Engineer: How does a binder grip a polar surface of acidic side chains and loop backbone, with only small nonpolar patches? That is the problem at this site on a DUF302 domain-containing protein from Rhodocyclales.

Target sequence: MQKKAAHRLRPLRRLATAALLAAFSAAAQAQIVEHLLEPTDLANARAALEDSIVAEGLMPASVSEFGDMLKRTAADLGHPADIYRDAVILTFCSAQVAGRMTSENPRHIALCPLSMALYNLPSEPQRVYLTYRLPATGTPGGAQAEALLGRIARRTAESLGLDGHRTIH

Starting 86-residue minibinder: RELELYRRFMRALSPEERRVFGRHLEKERRLREEKGEVTEKDKYRIFRELLLEAKDSKEIEILNRIISKFRVFMRALRALEAAERQ

The predicted pose of the binder on its target:
Amino acid sequence: MQKKAAHRLRPLRRLATAALLAAFSAAAQAQIVEHLLEPTDLANARAALEDSIVAEGLMPASVSEFGDMLKRTAADLGHPADIYRDAVILTFCSAQVAGRMTSENPRHIALCPLSMALYNLPSEPQRVYLTYRLPATGTPGGAQAEALLGRIARRTAESLGLDGHRTIH
Amino acid sequence: RELELYRRFMRALSPEERRVFGRHLEKERRLREEKGEVTEKDKYRIFRELLLEAKDSKEIEILNRIISKFRVFMRALRALEAAERQ
């Protein structure tokens, strides 16, 4: 049981450990979906997204002026004021999706208000990103939420005359 | 009523915006001659073409303002059509 003999077996353990950690990290990153909307601007992308949510028969989204909040608080809190040119978060609910997700597991209430963010960067005002997390429940309710978000994202891009290239992070 | 909504949209455009929108109308006319019908999706596709052809950031800003006002008009038109089916 010498420490040096164990080191020769440890390279295989390190490779297995690194593979597990890499797989674990990749799975965590795959929960953010992003669609590139260009050319457009934030105001037109937001209007298209709002229309797309209502087109699904949902109540109009609640809007958080996230970028404005960051700009107002930057000096006091010590974060950069200009992370985004513009950024908003739209929050909405599907009673059908929420009912299914919570019936599968009552803890899924933490995932039930769905949200989608729009932002652009200071140097690229006409490149708007539509970004959202997937409720990765591994259940039919989670799959239904993903399908709803996907339809909204696709309709938003089509309403802007775009094809809406998707990227998963 | 559809004509009244269209006239409101046209009046909402500034003189500069109206001149730029003339290029959209020309593309619509040409497309109608080619395929007979211009859909709402076609109209937004034409706006994308104009954005890609724009010479500078000022023209892009003008186009985005037109598109914003056009979307308001299209929302009103969809609401009118929905009410008439009821």

Analyst: It starts with helices 3 and 4 against the target, offering arginines to polar groups and greasy side chains to the patches. Every structure and outcome here is computed, not measured. Each candidate mutates the binder and faces the reference, the best design so far.

Engineer: Suppose we change isoleucine 67 to proline. Is that a binding upgrade?

Analyst: No, a predicted downgrade. Ile67, in helix 4, rests against the target's Asn44, while the proline candidate has no reliable placement. Proline lacks a backbone NH and probably disrupts the helix.

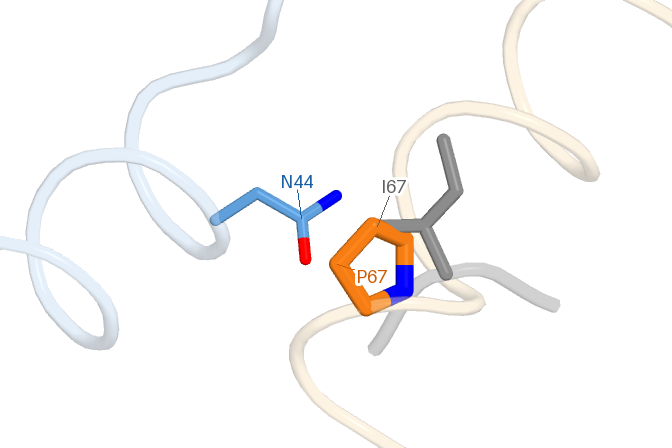
Isoleucine 67 to proline, overlaid on the earlier pose near target Asn44, with the old side chain gray, the new one orange and target residues blue. Only one of the repeated predictions is pictured each time, with dashes for its possible hydrogen bonds; the text goes by what most predictions agree on, which may be fewer bonds.

Engineer: Does tyrosine 44 to phenylalanine improve affinity?

Analyst: No, predicted affinity drops. The binder's Tyr44, in helix 3, lies against the target's Ser159; with phenylalanine, the docking is uncertain. The missing hydroxyl has no identified hydrogen bond, so the contacts leave this unexplained.

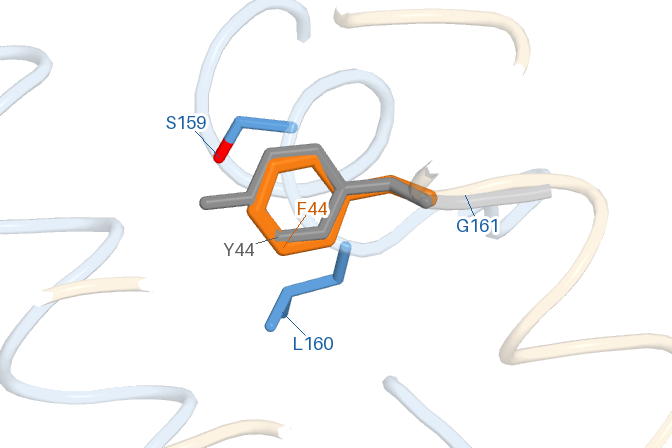
Tyrosine 44 to phenylalanine, with target Ser159, Leu160 and Gly161.

Engineer: How does arginine 75 to leucine stack up against the reference?

Analyst: Behind it in predicted binding. From helix 4, Arg75 forms salt bridges with the target's Glu50 and Asp51 and hydrogen-bonds to its Ala47 backbone. Leucine can do neither, which may be why no dependable pose emerges.

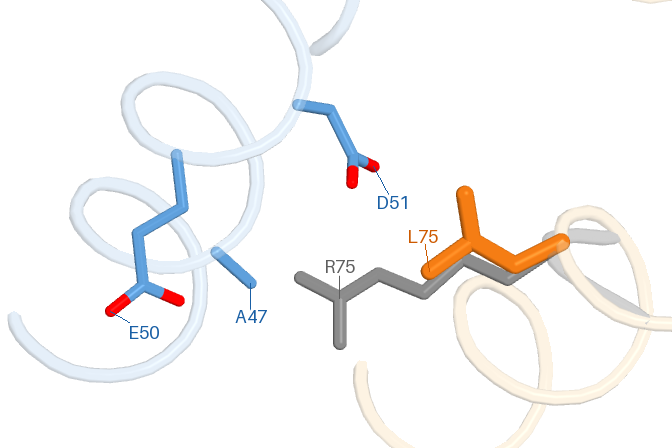
Arginine 75 to leucine, overlaid on the earlier pose near target Ala47, Glu50 and Asp51.

Engineer: Does isoleucine 67 to alanine gain or lose affinity?

Analyst: It is predicted to lose affinity, and its placement is doubtful. Alanine suits helices, so along with the proline result, this suggests that isoleucine's bulk against the target's Asn44 matters.

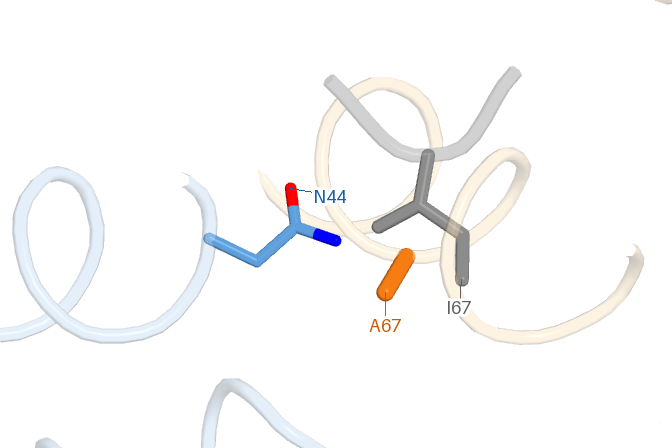
Isoleucine 67 to alanine, with target Asn44.

Engineer: Is leucine 52 to tryptophan, together with arginine 78 to leucine, an improvement?

Analyst: No, a predicted step backward, with no convincing pose. In the reference, Leu52 in helix 3 touches the target's Pro39, and Arg78 in helix 4 pairs with its Asp51. Crowding or lost charge could be responsible; the pairing prevents separating them.

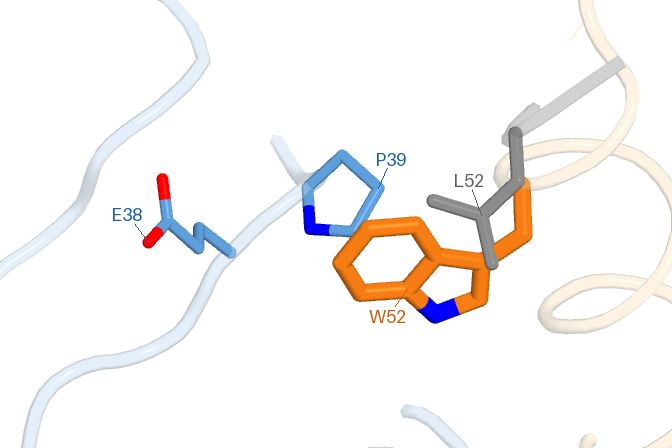
Leucine 52 to tryptophan, with target Glu38 and Pro39.

Engineer: Does isoleucine 60 to phenylalanine undermine what the reference does well?

Analyst: No, it builds on it, with a large predicted gain. Ile60, in helix 4, reaches only the target's Gln126; phenylalanine also covers Pro39 and Thr40, its flat ring apparently bridging two loops. The binder's Arg48 and Asn64 gain hydrogen bonds to the target's Glu38 backbone and Asn44 respectively, though Arg75 loses its bond to target Ala47. This becomes the reference.

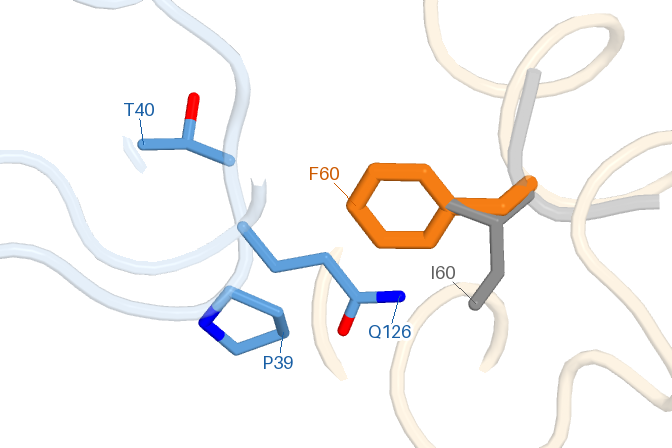
Isoleucine 60 to phenylalanine, with target Pro39, Thr40 and Gln126.

Engineer: Would asparagine 64 to histidine be an upgrade?

Analyst: No, a large predicted downgrade. Asn64, in helix 4, sits against the target's Asp41 and makes two hydrogen bonds with its Asn44, one involving backbone. The histidine candidate cannot be placed reliably; its larger ring may not match the amide's geometry.

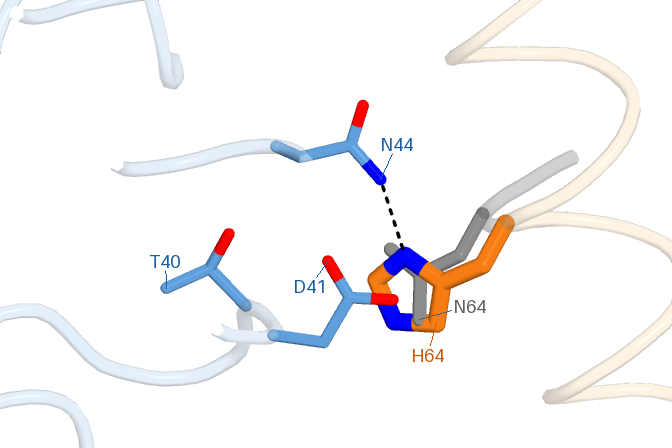
Asparagine 64 to histidine, with target Thr40, Asp41 and Asn44.

Engineer: Does asparagine 64 to valine improve affinity?

Analyst: No, predicted affinity drops sharply, and the pose is again uncertain. Valine is compact, but its side chain cannot hydrogen-bond to the target's Asn44, so size alone seems insufficient.

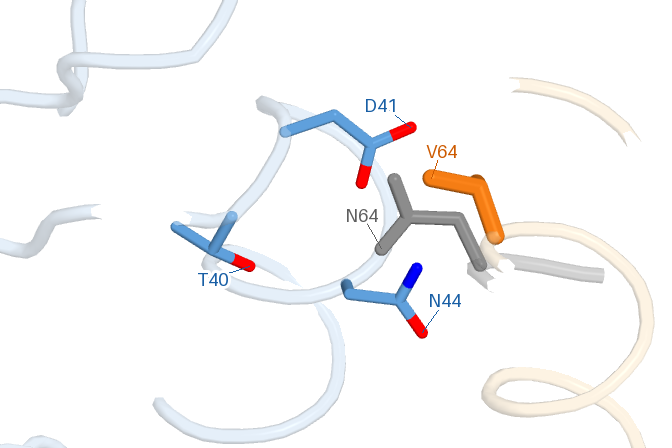
Asparagine 64 to valine, with target Thr40, Asp41 and Asn44.

Engineer: How does tyrosine 44 to tryptophan compare?

Analyst: Ahead in predicted binding, making it the new reference. Both rings lie against the target's Ser159, so no new partner explains it. Since phenylalanine falls short in the starting design, a larger ring bearing a polar group may suit this spot.

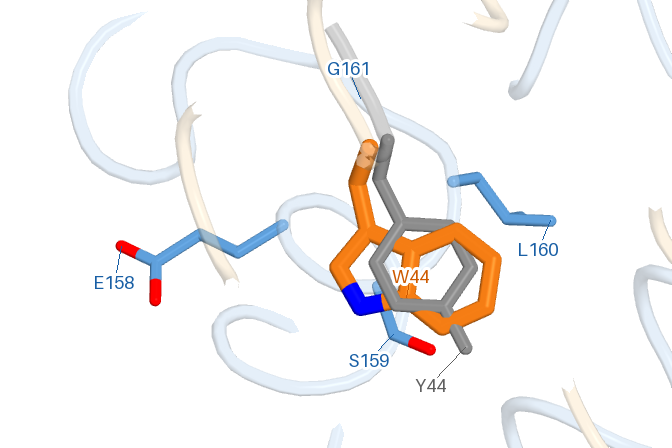
Tyrosine 44 to tryptophan, with target Glu158, Ser159, Leu160 and Gly161.

Engineer: Does serine 68 to glycine gain or lose affinity?

Analyst: It loses a great deal in the prediction. Either residue merely grazes the target's Asn44. Elsewhere, though, the binder's Lys41 and Arg78 lose salt bridges to the target's Glu158 and Asp51, and Arg48 loses its bond to the target's Glu38 backbone. Flexible glycine may loosen helix 4 and shift the interface.

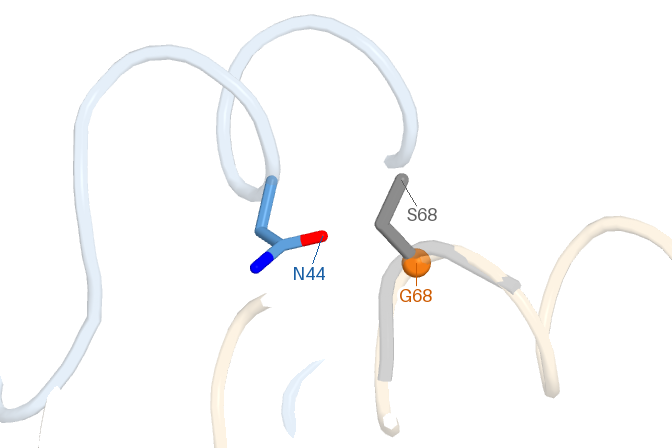
Serine 68 to glycine, with target Asn44.

Engineer: Is lysine 41 to tyrosine, with arginine 45 to lysine, an improvement?

Analyst: Yes, a predicted improvement, and both helix 3 mutations carry forward. Tyr41 gives up lysine's salt bridge with the target's Glu158 but still touches that residue, spreads over Gly161 and Leu162, and hydrogen-bonds to the Leu162 backbone. Lys45 keeps arginine's contact with target Gly161. The broader coverage plausibly helps, but neither mutation is tested alone.

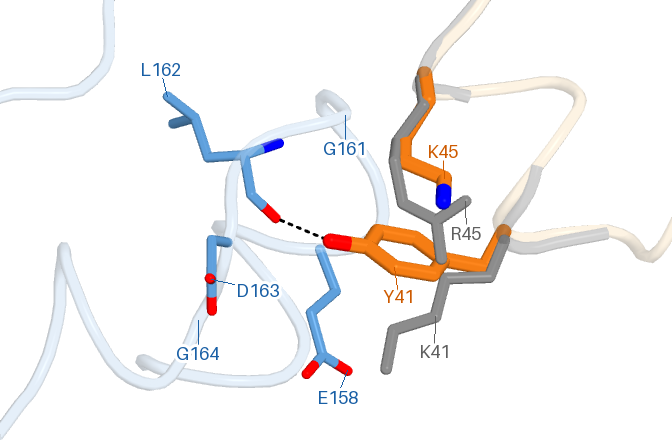
Lysine 41 to tyrosine and arginine 45 to lysine, with target Glu158, Gly161, Leu162, Asp163 and Gly164.

Engineer: Does phenylalanine 60 to leucine undermine the reference?

Analyst: Yes, it undermines predicted binding. Leucine keeps the target's Gln126 but loses Pro39 and Thr40, resembling the original isoleucine. Being nonpolar is apparently not enough without the ring's reach.

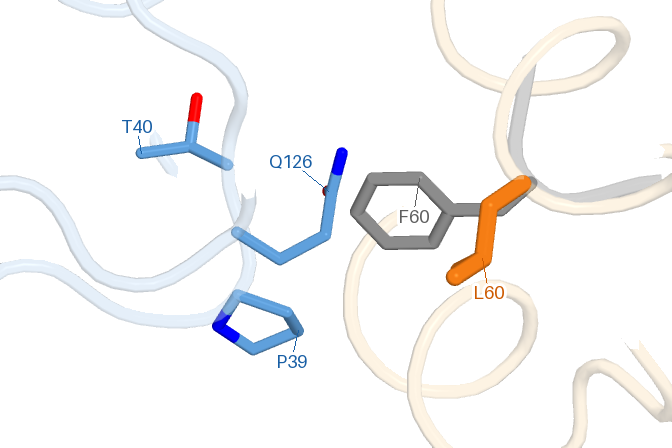
Phenylalanine 60 to leucine, with target Pro39, Thr40 and Gln126.

Engineer: Suppose we combine arginine 48 to glutamine with phenylalanine 60 to tyrosine. An upgrade?

Analyst: No, a large predicted downgrade. Arg48, in helix 3, bonds to the target's Glu38 backbone and touches Pro39, Gly161 and Leu162. The shorter glutamine bonds to the Pro39 backbone and retains only the Leu162 packing. Tyr60 trades phenylalanine's packing for a hydrogen bond to target Asp41. The binder's Leu51 also leaves target Pro39, and Asn64 loses its packing and backbone bond. The new hydrogen bonds seem poor compensation, though neither mutation can be singled out.

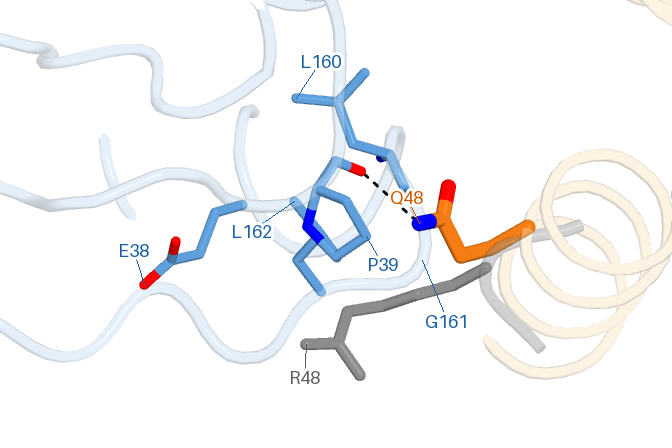
Arginine 48 to glutamine, with target Glu38, Pro39, Leu160, Gly161 and Leu162.

Engineer: Does arginine 71 to lysine improve affinity?

Analyst: No, predicted affinity falls steeply. Arg71, in helix 4, lies over the target's Ala47 and Ala48 and hydrogen-bonds to both the backbone and side chain of its Ser159. Lysine keeps the charge yet yields no trustworthy pose, suggesting that arginine's flat, multi-donor tip is what counts.

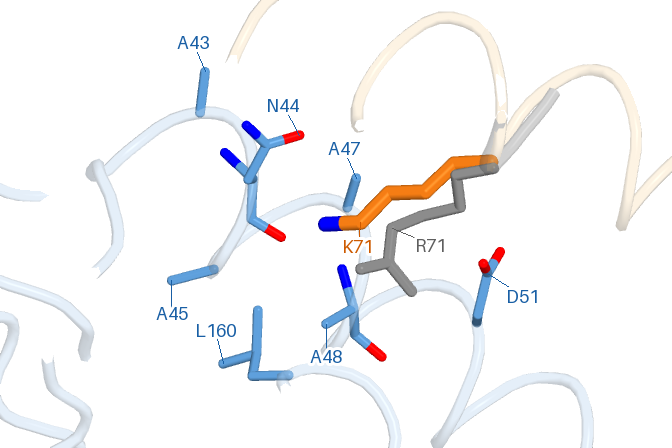
Arginine 71 to lysine, overlaid on the earlier pose near target Asn44, Ala47, Ala48, Asp51 and Leu160.

Engineer: How does asparagine 64 to aspartate stack up?

Analyst: Far behind in predicted binding, with an unresolved placement. Aspartate has asparagine's shape but lacks its side-chain donor and may repel the target's Asp41. Like histidine and valine, it presumably cannot replace the amide's fit with target Asn44.

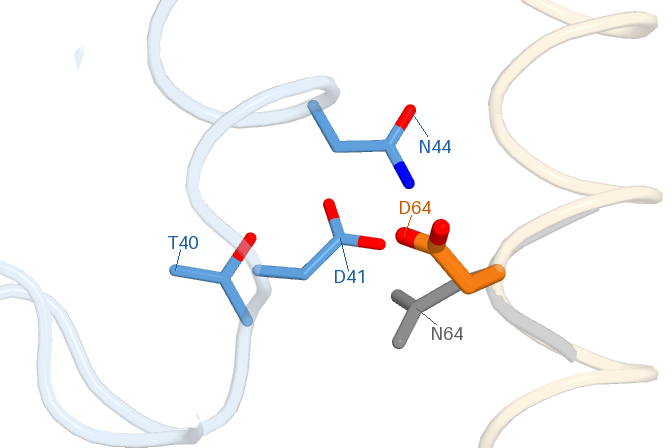
Asparagine 64 to aspartate, overlaid on the earlier pose near target Thr40, Asp41 and Asn44.

Engineer: Which design is best overall?

Analyst: The one carrying Tyr41, Trp44, Lys45 and Phe60. It is predicted to bind far better than the start, with a confidently modelled interface.

Final sequence: RELELYRRFMRALSPEERRVFGRHLEKERRLREEKGEVTEYDKWKIFRELLLEAKDSKEFEILNRIISKFRVFMRALRALEAAERQ

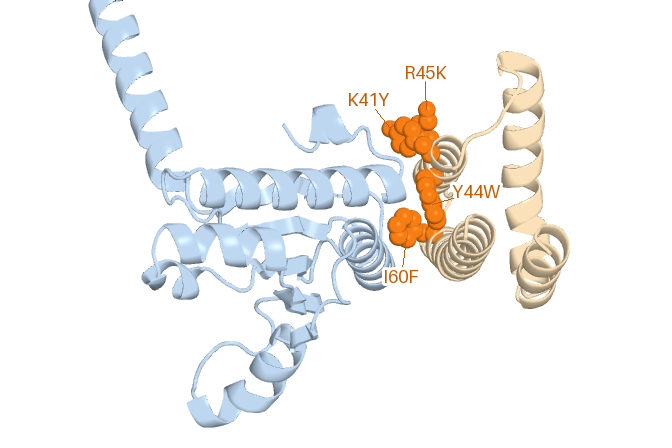
The final complex, with the target pale blue, the binder pale orange and side chains that differ from the start as orange spheres.

Engineer: What does this target want from a binder?

Analyst: The predictions favor rings at the binder's Phe60, over target Pro39, Thr40 and Gln126, and Trp44, against target Ser159. Tyr41, paired with Lys45, covers the target's Gly161 loop.

They also favor keeping Asn64's amide and Ile67's bulk at target Asn44, Arg71 at target Ser159, and Arg75's charge at target Asp51. With less isolated evidence, they support Arg48 spanning the target's loops, Leu51 and Leu52 on its Pro39, and Arg78 beside its Asp51.

They disfavor proline or glycine within helix 4's binding face, smaller side chains at positions 60 and 67, and assuming that similar shape or charge makes a safe substitute.